The nanobody covered a patch of the antibiotic biosynthesis monooxygenase from Hyphomonadaceae where helices, a proline-containing loop and a β-strand come together. Every structure and outcome here was computed, and no affinity was measured.

Target sequence: MLHVYAKITPKPEHYEHAKSAVEAIVPATVKETGCARFEFFTDPNSTTLHLVETWTDQTALDAHYAQPYTKKVFAAYQDWLAKPPEVQTMTRLA

Starting nanobody: QVQLQESGGGLVQPGGSLRLSCAASGSISSNNAMGWYRQAPGKQRELVAAILIGDFTWYADSVKGRFTISRDNAKNTVYLQMNSLKPEDTAVYYCTAWRFLNREEYWGQGTQVTVSS

Computed backbone of the complex, before any changes:
Amino acid sequence: MLHVYAKITPKPEHYEHAKSAVEAIVPATVKETGCARFEFFTDPNSTTLHLVETWTDQTALDAHYAQPYTKKVFAAYQDWLAKPPEVQTMTRLA
Amino acid sequence: QVQLQESGGGLVQPGGSLRLSCAASGSISSNNAMGWYRQAPGKQRELVAAILIGDFTWYADSVKGRFTISRDNAKNTVYLQMNSLKPEDTAVYYCTAWRFLNREEYWGQGTQVTVSS
């Protein structure tokens, strides 16, 4: 299992755009082969967005990044984020 | 241990182009973000361009449309193509690799880019 955390820091004027773009892909993403978890969160102050994901292997994650809808989100994020998305794999401890 | 070595800096006229290369030695995974920071004299370092997991790219507003970052995973190398260079692009450019959660961060020694008429 491959676990992924993503932190997304939108420009304030683009928070709702950044949030809506990922919300729109969740239904398709959770149906992808090898997607075990794809959960989308905001912080209490609605300033940053967060993803907690689980994929069966690297091939499943690579297939997700290859989806046209995922690519569209990343393309739009070039204009909407204050800094690069912070994406990292994690190891489960418990 | 990871080592990053930049090359391709130099002197160029305004409107010119340069291509920076960063060769990584050691264990760099495709899950690391890689990118370029720059620091002009008397200024803070700023992130210029990054290439992320999944080969997604990000650029600072000041360089969008002029700079392109790319990665050759087979060569363990990251490139920065800099077009339409301006005097304000003059800086030392640092190749970096990082992982955000475990504070893993590697820096090259820097390469000087000078844009002067």

Residues are numbered sequentially along each chain, not by an antibody scheme. At the start, the binder's CDR2 lay across the target's helical Y65 and F74 and the loop bearing P84 and P85, while CDR3 met the strand around Q88. The binder's framework residues D61 and K64 formed salt bridges with the target's K11 and D79. Each design was built on the best one so far, the working design, and compared with it.

The first mutation was W98→R in CDR3, where the tryptophan had no lasting contact with the target. Association was predicted to be favored over the starting design, and this became the working design. The arginine only grazed the target's E86, while the binder's L52 left P84 and its K64 lost a hydrogen bond to the Q78 backbone. The contacts hardly explained the gain, though a positive charge near E86, or the removal of an idle aromatic ring, may have helped.

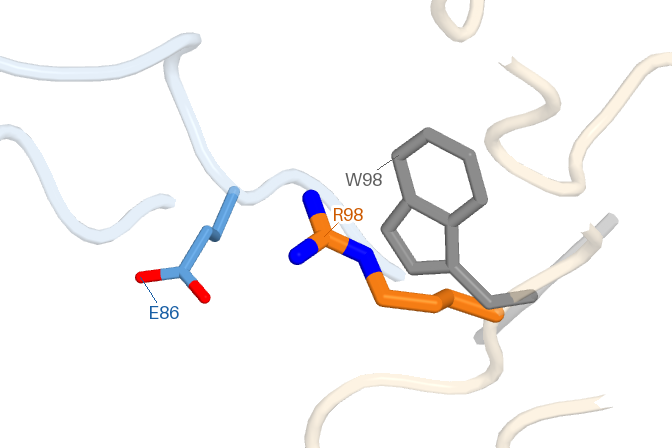
W98→R is shown near E86, with the old side chain gray, the new one orange and the target's residues blue. Here and below, any dashes link polar atoms that lie close in one sampled model; the discussion ignores those that don't recur across predictions.

The next design paired S30→R with I53→V. The serine had made no regular contact, and the isoleucine had rested against the target's Y65 and V87. The predicted effect on binding was neutral, and neither was kept. R30 lay against the target's Q58 and formed a salt bridge with D62, and valine retained the isoleucine's partners. An exposed ion pair may have barely repaid the cost of displacing water.

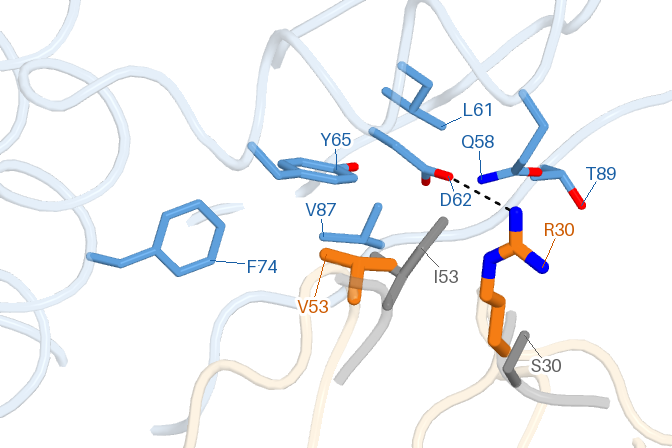
S30→R and I53→V are shown with the target's Q58, D62, Y65 and V87.

G54→S and F56→E altered the CDR2 turn, where the glycine had brushed the target's Y65 and the phenylalanine had packed against Y65 and F74. They made predicted binding far weaker and were dropped. No reliable binding arrangement emerged. A carboxylate would be a poor substitute for a ring among aromatic neighbors, although the serine could also have disturbed the turn.

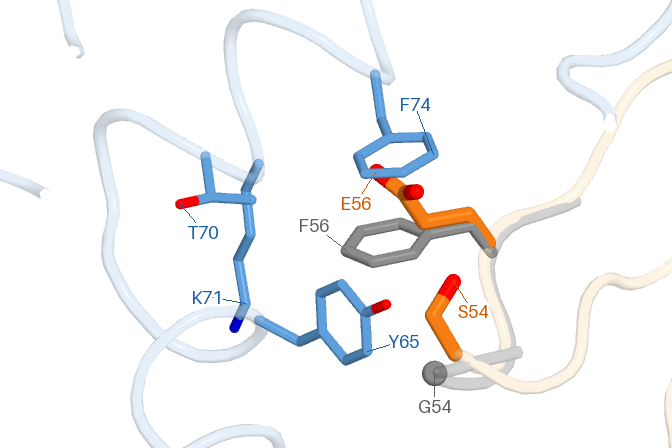
G54→S and F56→E, overlaid on the earlier design's pose, are shown with the target's Y65, K71 and F74.

F100→Y added a hydroxyl to a CDR3 ring that had touched the target's Y5, K7 and E86, with a backbone hydrogen bond to Q88. The variant was expected to bind less avidly than the working design and was set aside. The tyrosine lost those interactions and only skimmed Q88 and T89. In this loop arrangement, the site apparently did not accommodate the longer, more polar ring.

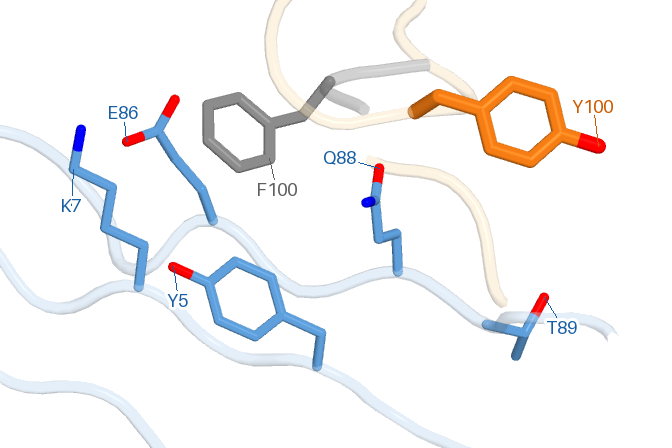
F100→Y is shown with the target's Y5, K7, E86, Q88 and T89.

A50→W, I53→M, F56→K and W58→R came together in CDR2. On the target, the alanine had touched P84, the isoleucine Y65 and V87, the phenylalanine Y65 and F74, and the tryptophan Q78, K83 and P84. The result was modelled as a far looser binder, with no dependable placement, and was discarded. Positive charges had replaced aromatic rings near the target's own lysines, and a bulky ring had entered an alanine's space. Any of these might have been responsible.

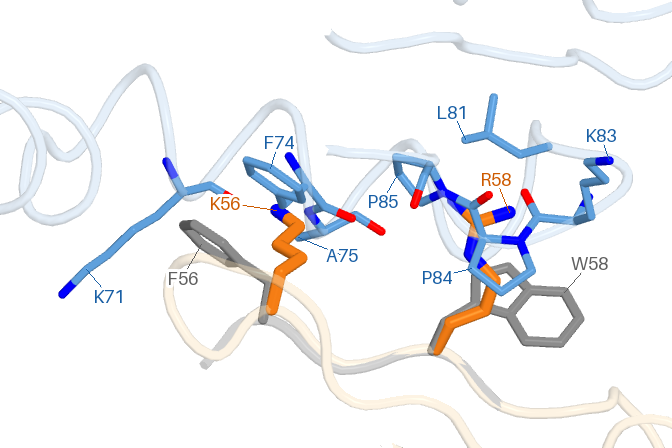
F56→K and W58→R, overlaid on the earlier design's pose, are shown with the target's K71, F74, K83 and P84.

Y59→F was combined with R98→K. The tyrosine had hydrogen-bonded through its backbone to the target's Q78, and the arginine had just reached E86. By prediction, this variant might well bind as tightly as the working design, which stayed in place. F59 kept the backbone bond, and K98 had no persistent partner. Neither the hydroxyl nor arginine in particular seemed essential at this stage.

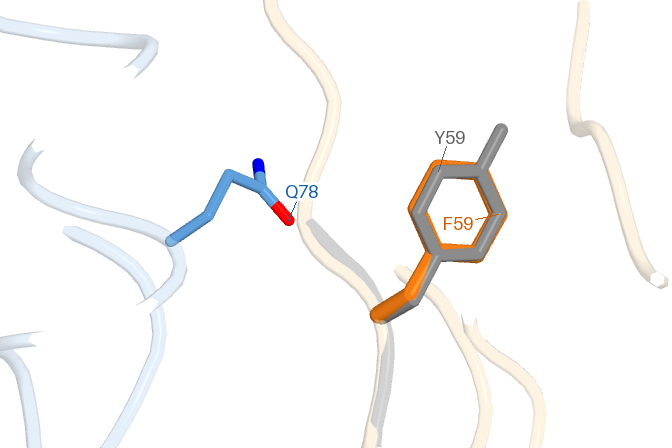
Y59→F is shown beside the target's Q78.

Another CDR2 design carried I53→V, G54→E, T57→V and Y59→W. The isoleucine had contacted the target's Y65 and V87, the glycine had grazed Y65, the threonine had grazed Q78, and the tyrosine's backbone had bonded to Q78. Predicted association was strongly disfavored relative to the working design, and the set was dropped. The binder could not be placed with confidence. Since valine at 53 had been tolerated earlier, a charge in the turn at 54 was a plausible cause, but 57 and 59 could not be excluded.

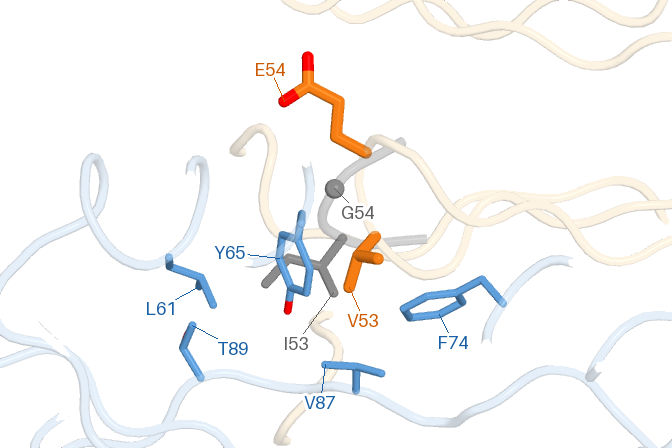
I53→V and G54→E, overlaid on the earlier design's pose, are shown with the target's Y65, F74 and V87.

L52→E replaced a leucine that had leaned on the target's P85. Its computed effect on binding was unfavorable, so leucine stayed. The glutamate touched both P84 and P85, while the binder's W58 lost contact with Q78. Proline rings offer nothing to compensate a partly buried charge, so the additional contact probably came at too high a price.

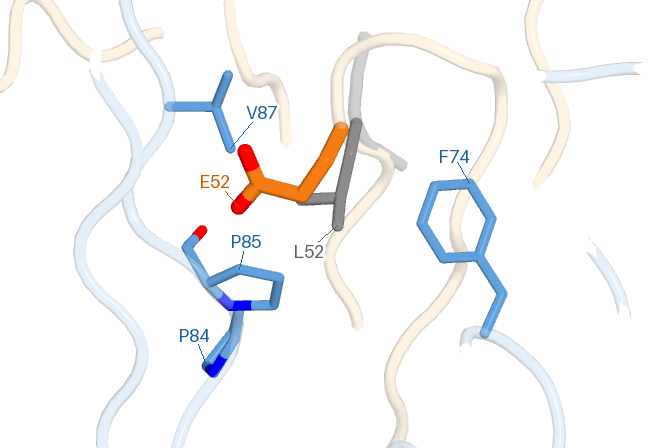
L52→E is shown with the target's F74, P84, P85 and V87.

F56→L and Y59→F changed the ring against the target's Y65 and F74 and the residue whose backbone bonded to Q78. They made predicted binding weaker and were not kept. Leucine still reached both aromatics, but the binder's I53 lost Y65, and F59 was left only skimming Q78. Because Y59→F had been tolerated in another pairing, the likelier explanation was that leucine covered this patch less well than a flat ring.

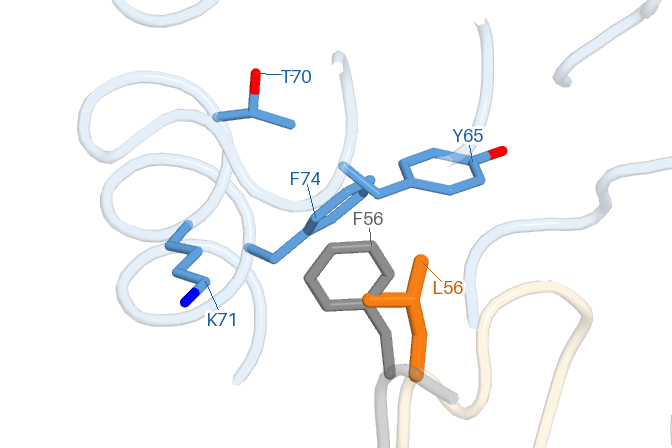
F56→L is shown with the target's Y65, T70, K71 and F74.

N31→R lengthened a CDR1 residue that had lightly touched the target's V87 and T89. The variant was expected to bind less avidly, and the working design stood. The arginine lay against the target's Q58, while the binder's F100 lost Y5, E86 and its backbone bond to Q88. The long side chain may have gained its contact at the expense of seating CDR3.

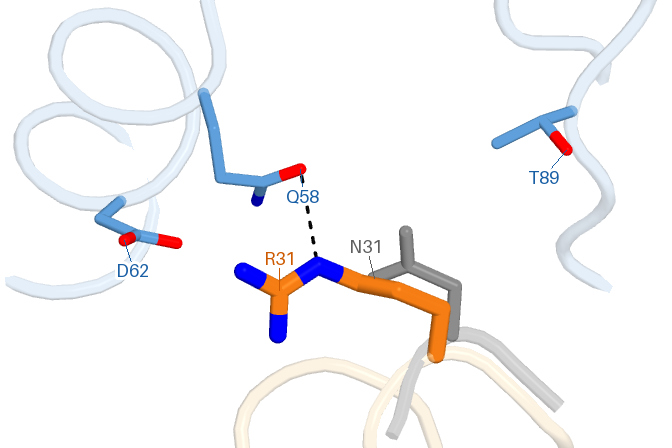
N31→R is shown with the target's Q58, D62 and T89.

N31→S, W58→F, R99→P and L101→V were tried together. The asparagine had grazed the target's V87 and T89, and the tryptophan had covered Q78, K83 and P84. The arginine had brushed Q88, and the leucine had packed against Y5, Q88 and M90, with a backbone bond to Q88. The model gave a looser binder than the working design, and none was retained. F58 kept the tryptophan's partners and added L81, but S31 and P99 had no regular contacts, V101 barely reached T89, and the binder's F100 shifted toward T89, losing its bond to Q88. The damage seemed to lie in CDR3, though no single mutation could be blamed.

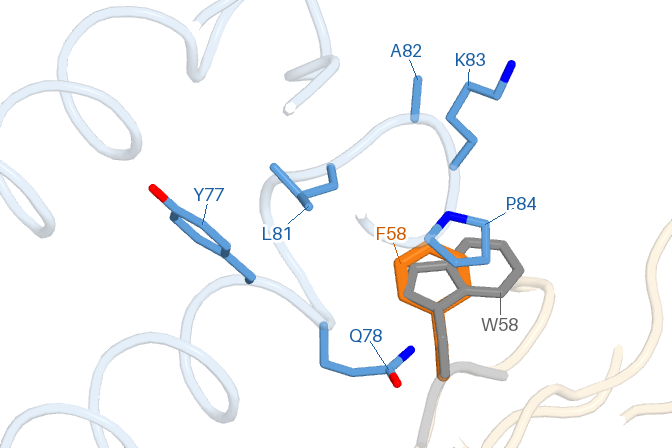
W58→F is shown with the target's Q78, L81, K83 and P84.

S30→R, I53→V, F100→Y and L101→Q spanned all three CDRs. The serine had been free of the target, and the isoleucine had touched its Y65 and V87. The phenylalanine had met Y5, K7 and E86, and the leucine Y5, Q88 and M90, both bonding to Q88 through their backbones. The prediction was that this variant might well bind more tightly, and it became the working design.

The binder shifted on the target. Y100 now packed against the target's V87 and made a backbone-to-backbone hydrogen bond with T89, which Q101 only brushed. R30 paired with D62, V53 kept Y65 and V87, and the binder's F56 exchanged Y65 for Y77 and P85. The mutations at 30 and 53 had been neutral together and F100→Y unfavorable alone, so giving up the leucine may have freed CDR3 to settle differently. L101→Q was never tested alone, however, and the credit belonged to the combination.

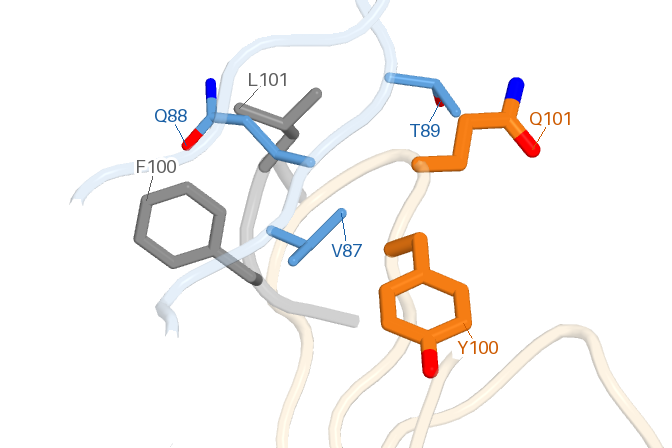
F100→Y and L101→Q are shown with the target's V87, Q88 and T89, the old binder overlaid on the new pose.

L52→F and G54→A enlarged a leucine on the target's P85 and a glycine that had skimmed Y65 and F74. Predicted association was favored over the working design, and both were carried forward. F52 reached the target's F74, P84 and P85, and A54 packed against Y65. The binder's F56 moved from Y77 and P85 to Y65 and K71, and its W58 regained Q78. Together, the ring and the methyl group probably filled the hydrophobic space between helix and loop more completely.

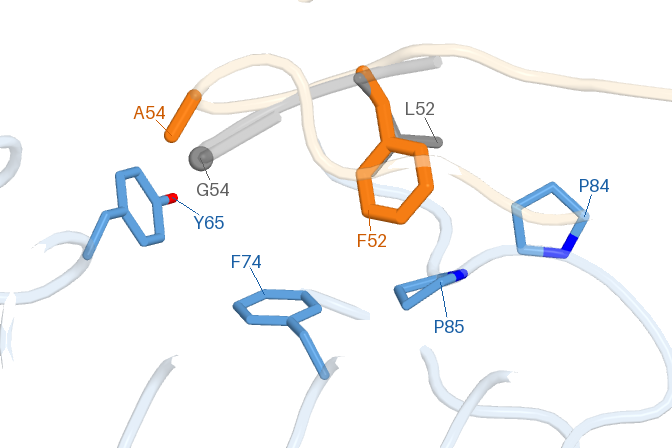
L52→F and G54→A are shown with the target's Y65, F74, P84 and P85.

R30→K changed the side chain that formed a salt bridge with the target's D62. The computed effect on binding was neutral, and arginine stayed. The lysine made no lasting contact, again suggesting that this ion pair contributed little.

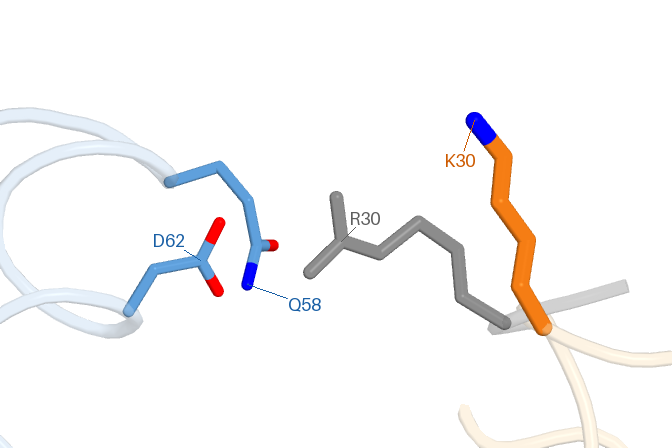
R30→K is shown with the target's Q58 and D62.

F52→K, A54→Q, R98→K and Y100→H came next. The phenylalanine had covered the target's F74, P84 and P85, and the alanine had touched Y65. The arginine by now formed a salt bridge with E86, and the tyrosine lay on V87, backbone-bonded to T89. These mutations made predicted binding far weaker and were discarded. No credible complex remained to inspect. Charge at 52 and polar bulk at 54 probably suited the hydrophobic center badly, though the CDR3 changes may have contributed.

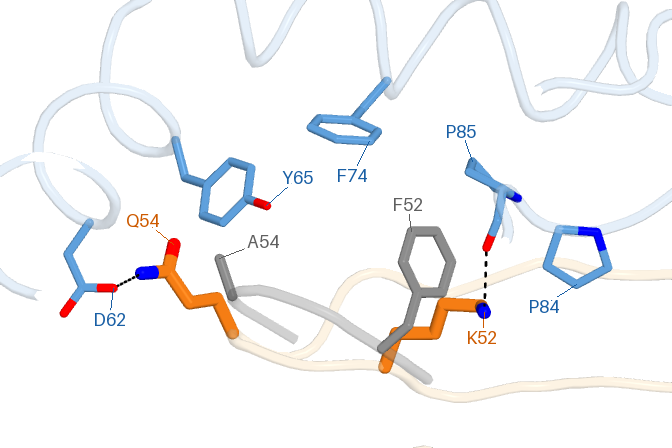
F52→K and A54→Q are shown with the target's Y65, F74, P84 and P85.

V53→Y, F56→Y, Y59→L and Y100→H were also combined. The valine had contacted the target's Y65 and V87, and the phenylalanine Y65, K71 and F74. Y59 had packed against and bonded to Q78, while Y100 had engaged V87 and T89. The variant was expected to bind less avidly than the working design and was dropped. Y53 gained hydrogen bonds to the target's Q58 and D62, and Y56 bonded to the Y65 backbone. However, neither Y53 nor H100 packed against V87, L59 only grazed Q78, and the binder's W58 and K64 lost their packing there. The new polar bonds apparently did not make up for the lost packing.

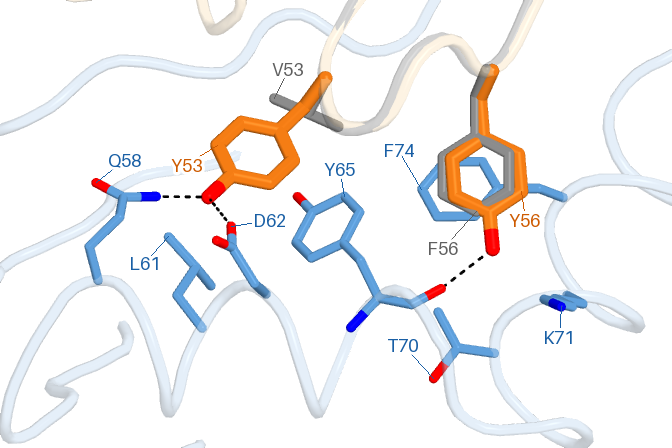
V53→Y and F56→Y are shown with the target's Q58, D62, Y65, K71 and F74.

T57→D replaced a threonine in slight contact with the target's Q78. The result was modelled to bind about as tightly as the working design, so threonine stayed. The aspartate hydrogen-bonded to Q78 through both backbone and side chain, but may simply have traded bonds with water for bonds with the target.

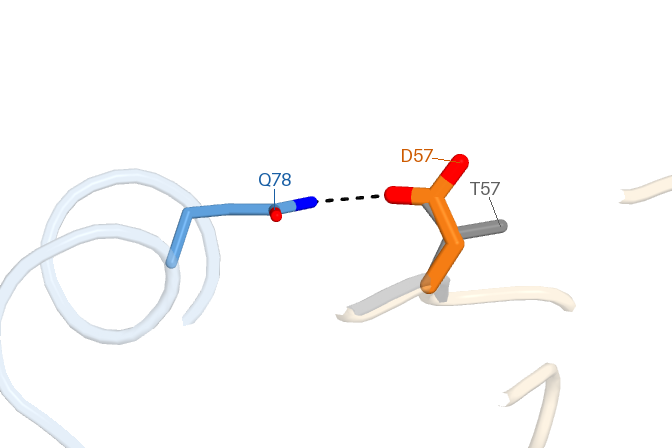
T57→D is shown beside the target's Q78.

The best design overall carried S30→R, L52→F, I53→V, G54→A, W98→R, F100→Y and L101→Q. It was predicted to bind far better than the starting nanobody, with a confidently modelled interface.

Final nanobody: QVQLQESGGGLVQPGGSLRLSCAASGSISRNNAMGWYRQAPGKQRELVAAIFVADFTWYADSVKGRFTISRDNAKNTVYLQMNSLKPEDTAVYYCTARRYQNREEYWGQGTQVTVSS

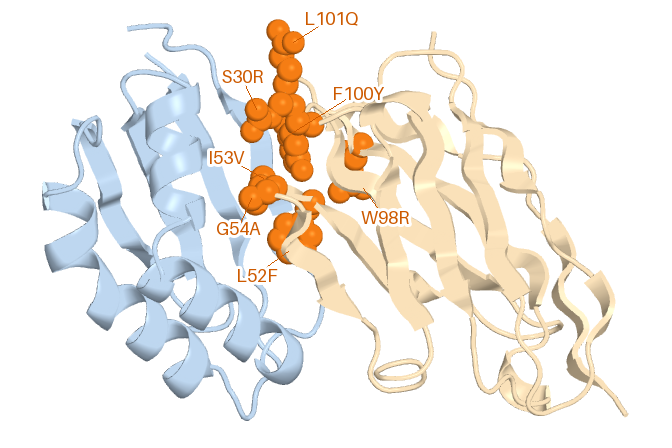
The whole final complex is shown with the target pale blue, the binder pale orange and the side chains that differ from the start as orange spheres.

Above all, the predictions favored a hydrophobic CDR2 over the target's Y65, F74, P84 and P85. That meant phenylalanines at binder positions 52 and 56, a compact aliphatic residue at 53 reaching the target's V87, and a small residue such as alanine at 54. The binder's L47, A50 and W58 completed the packing around P84, while its Y59 and K64 held Q78 and the framework salt bridges to K11 and D79 persisted. In CDR3, the predictions favored a positive residue at 98 near the target's E86, and tyrosine at 100 against V87 and T89, the latter only in the combination that included glutamine at 101.

Every design that put a charge at binder position 52, 54 or 56 was predicted to bind worse, usually far worse, although only L52→E was tested alone. Arginine at 31 was also disfavored. Additional polar contacts at the rim, from 30 or 57, brought no clear predicted gain, and designs that lost packing on the target's V87 and Q78 while adding hydrogen bonds elsewhere fared worse.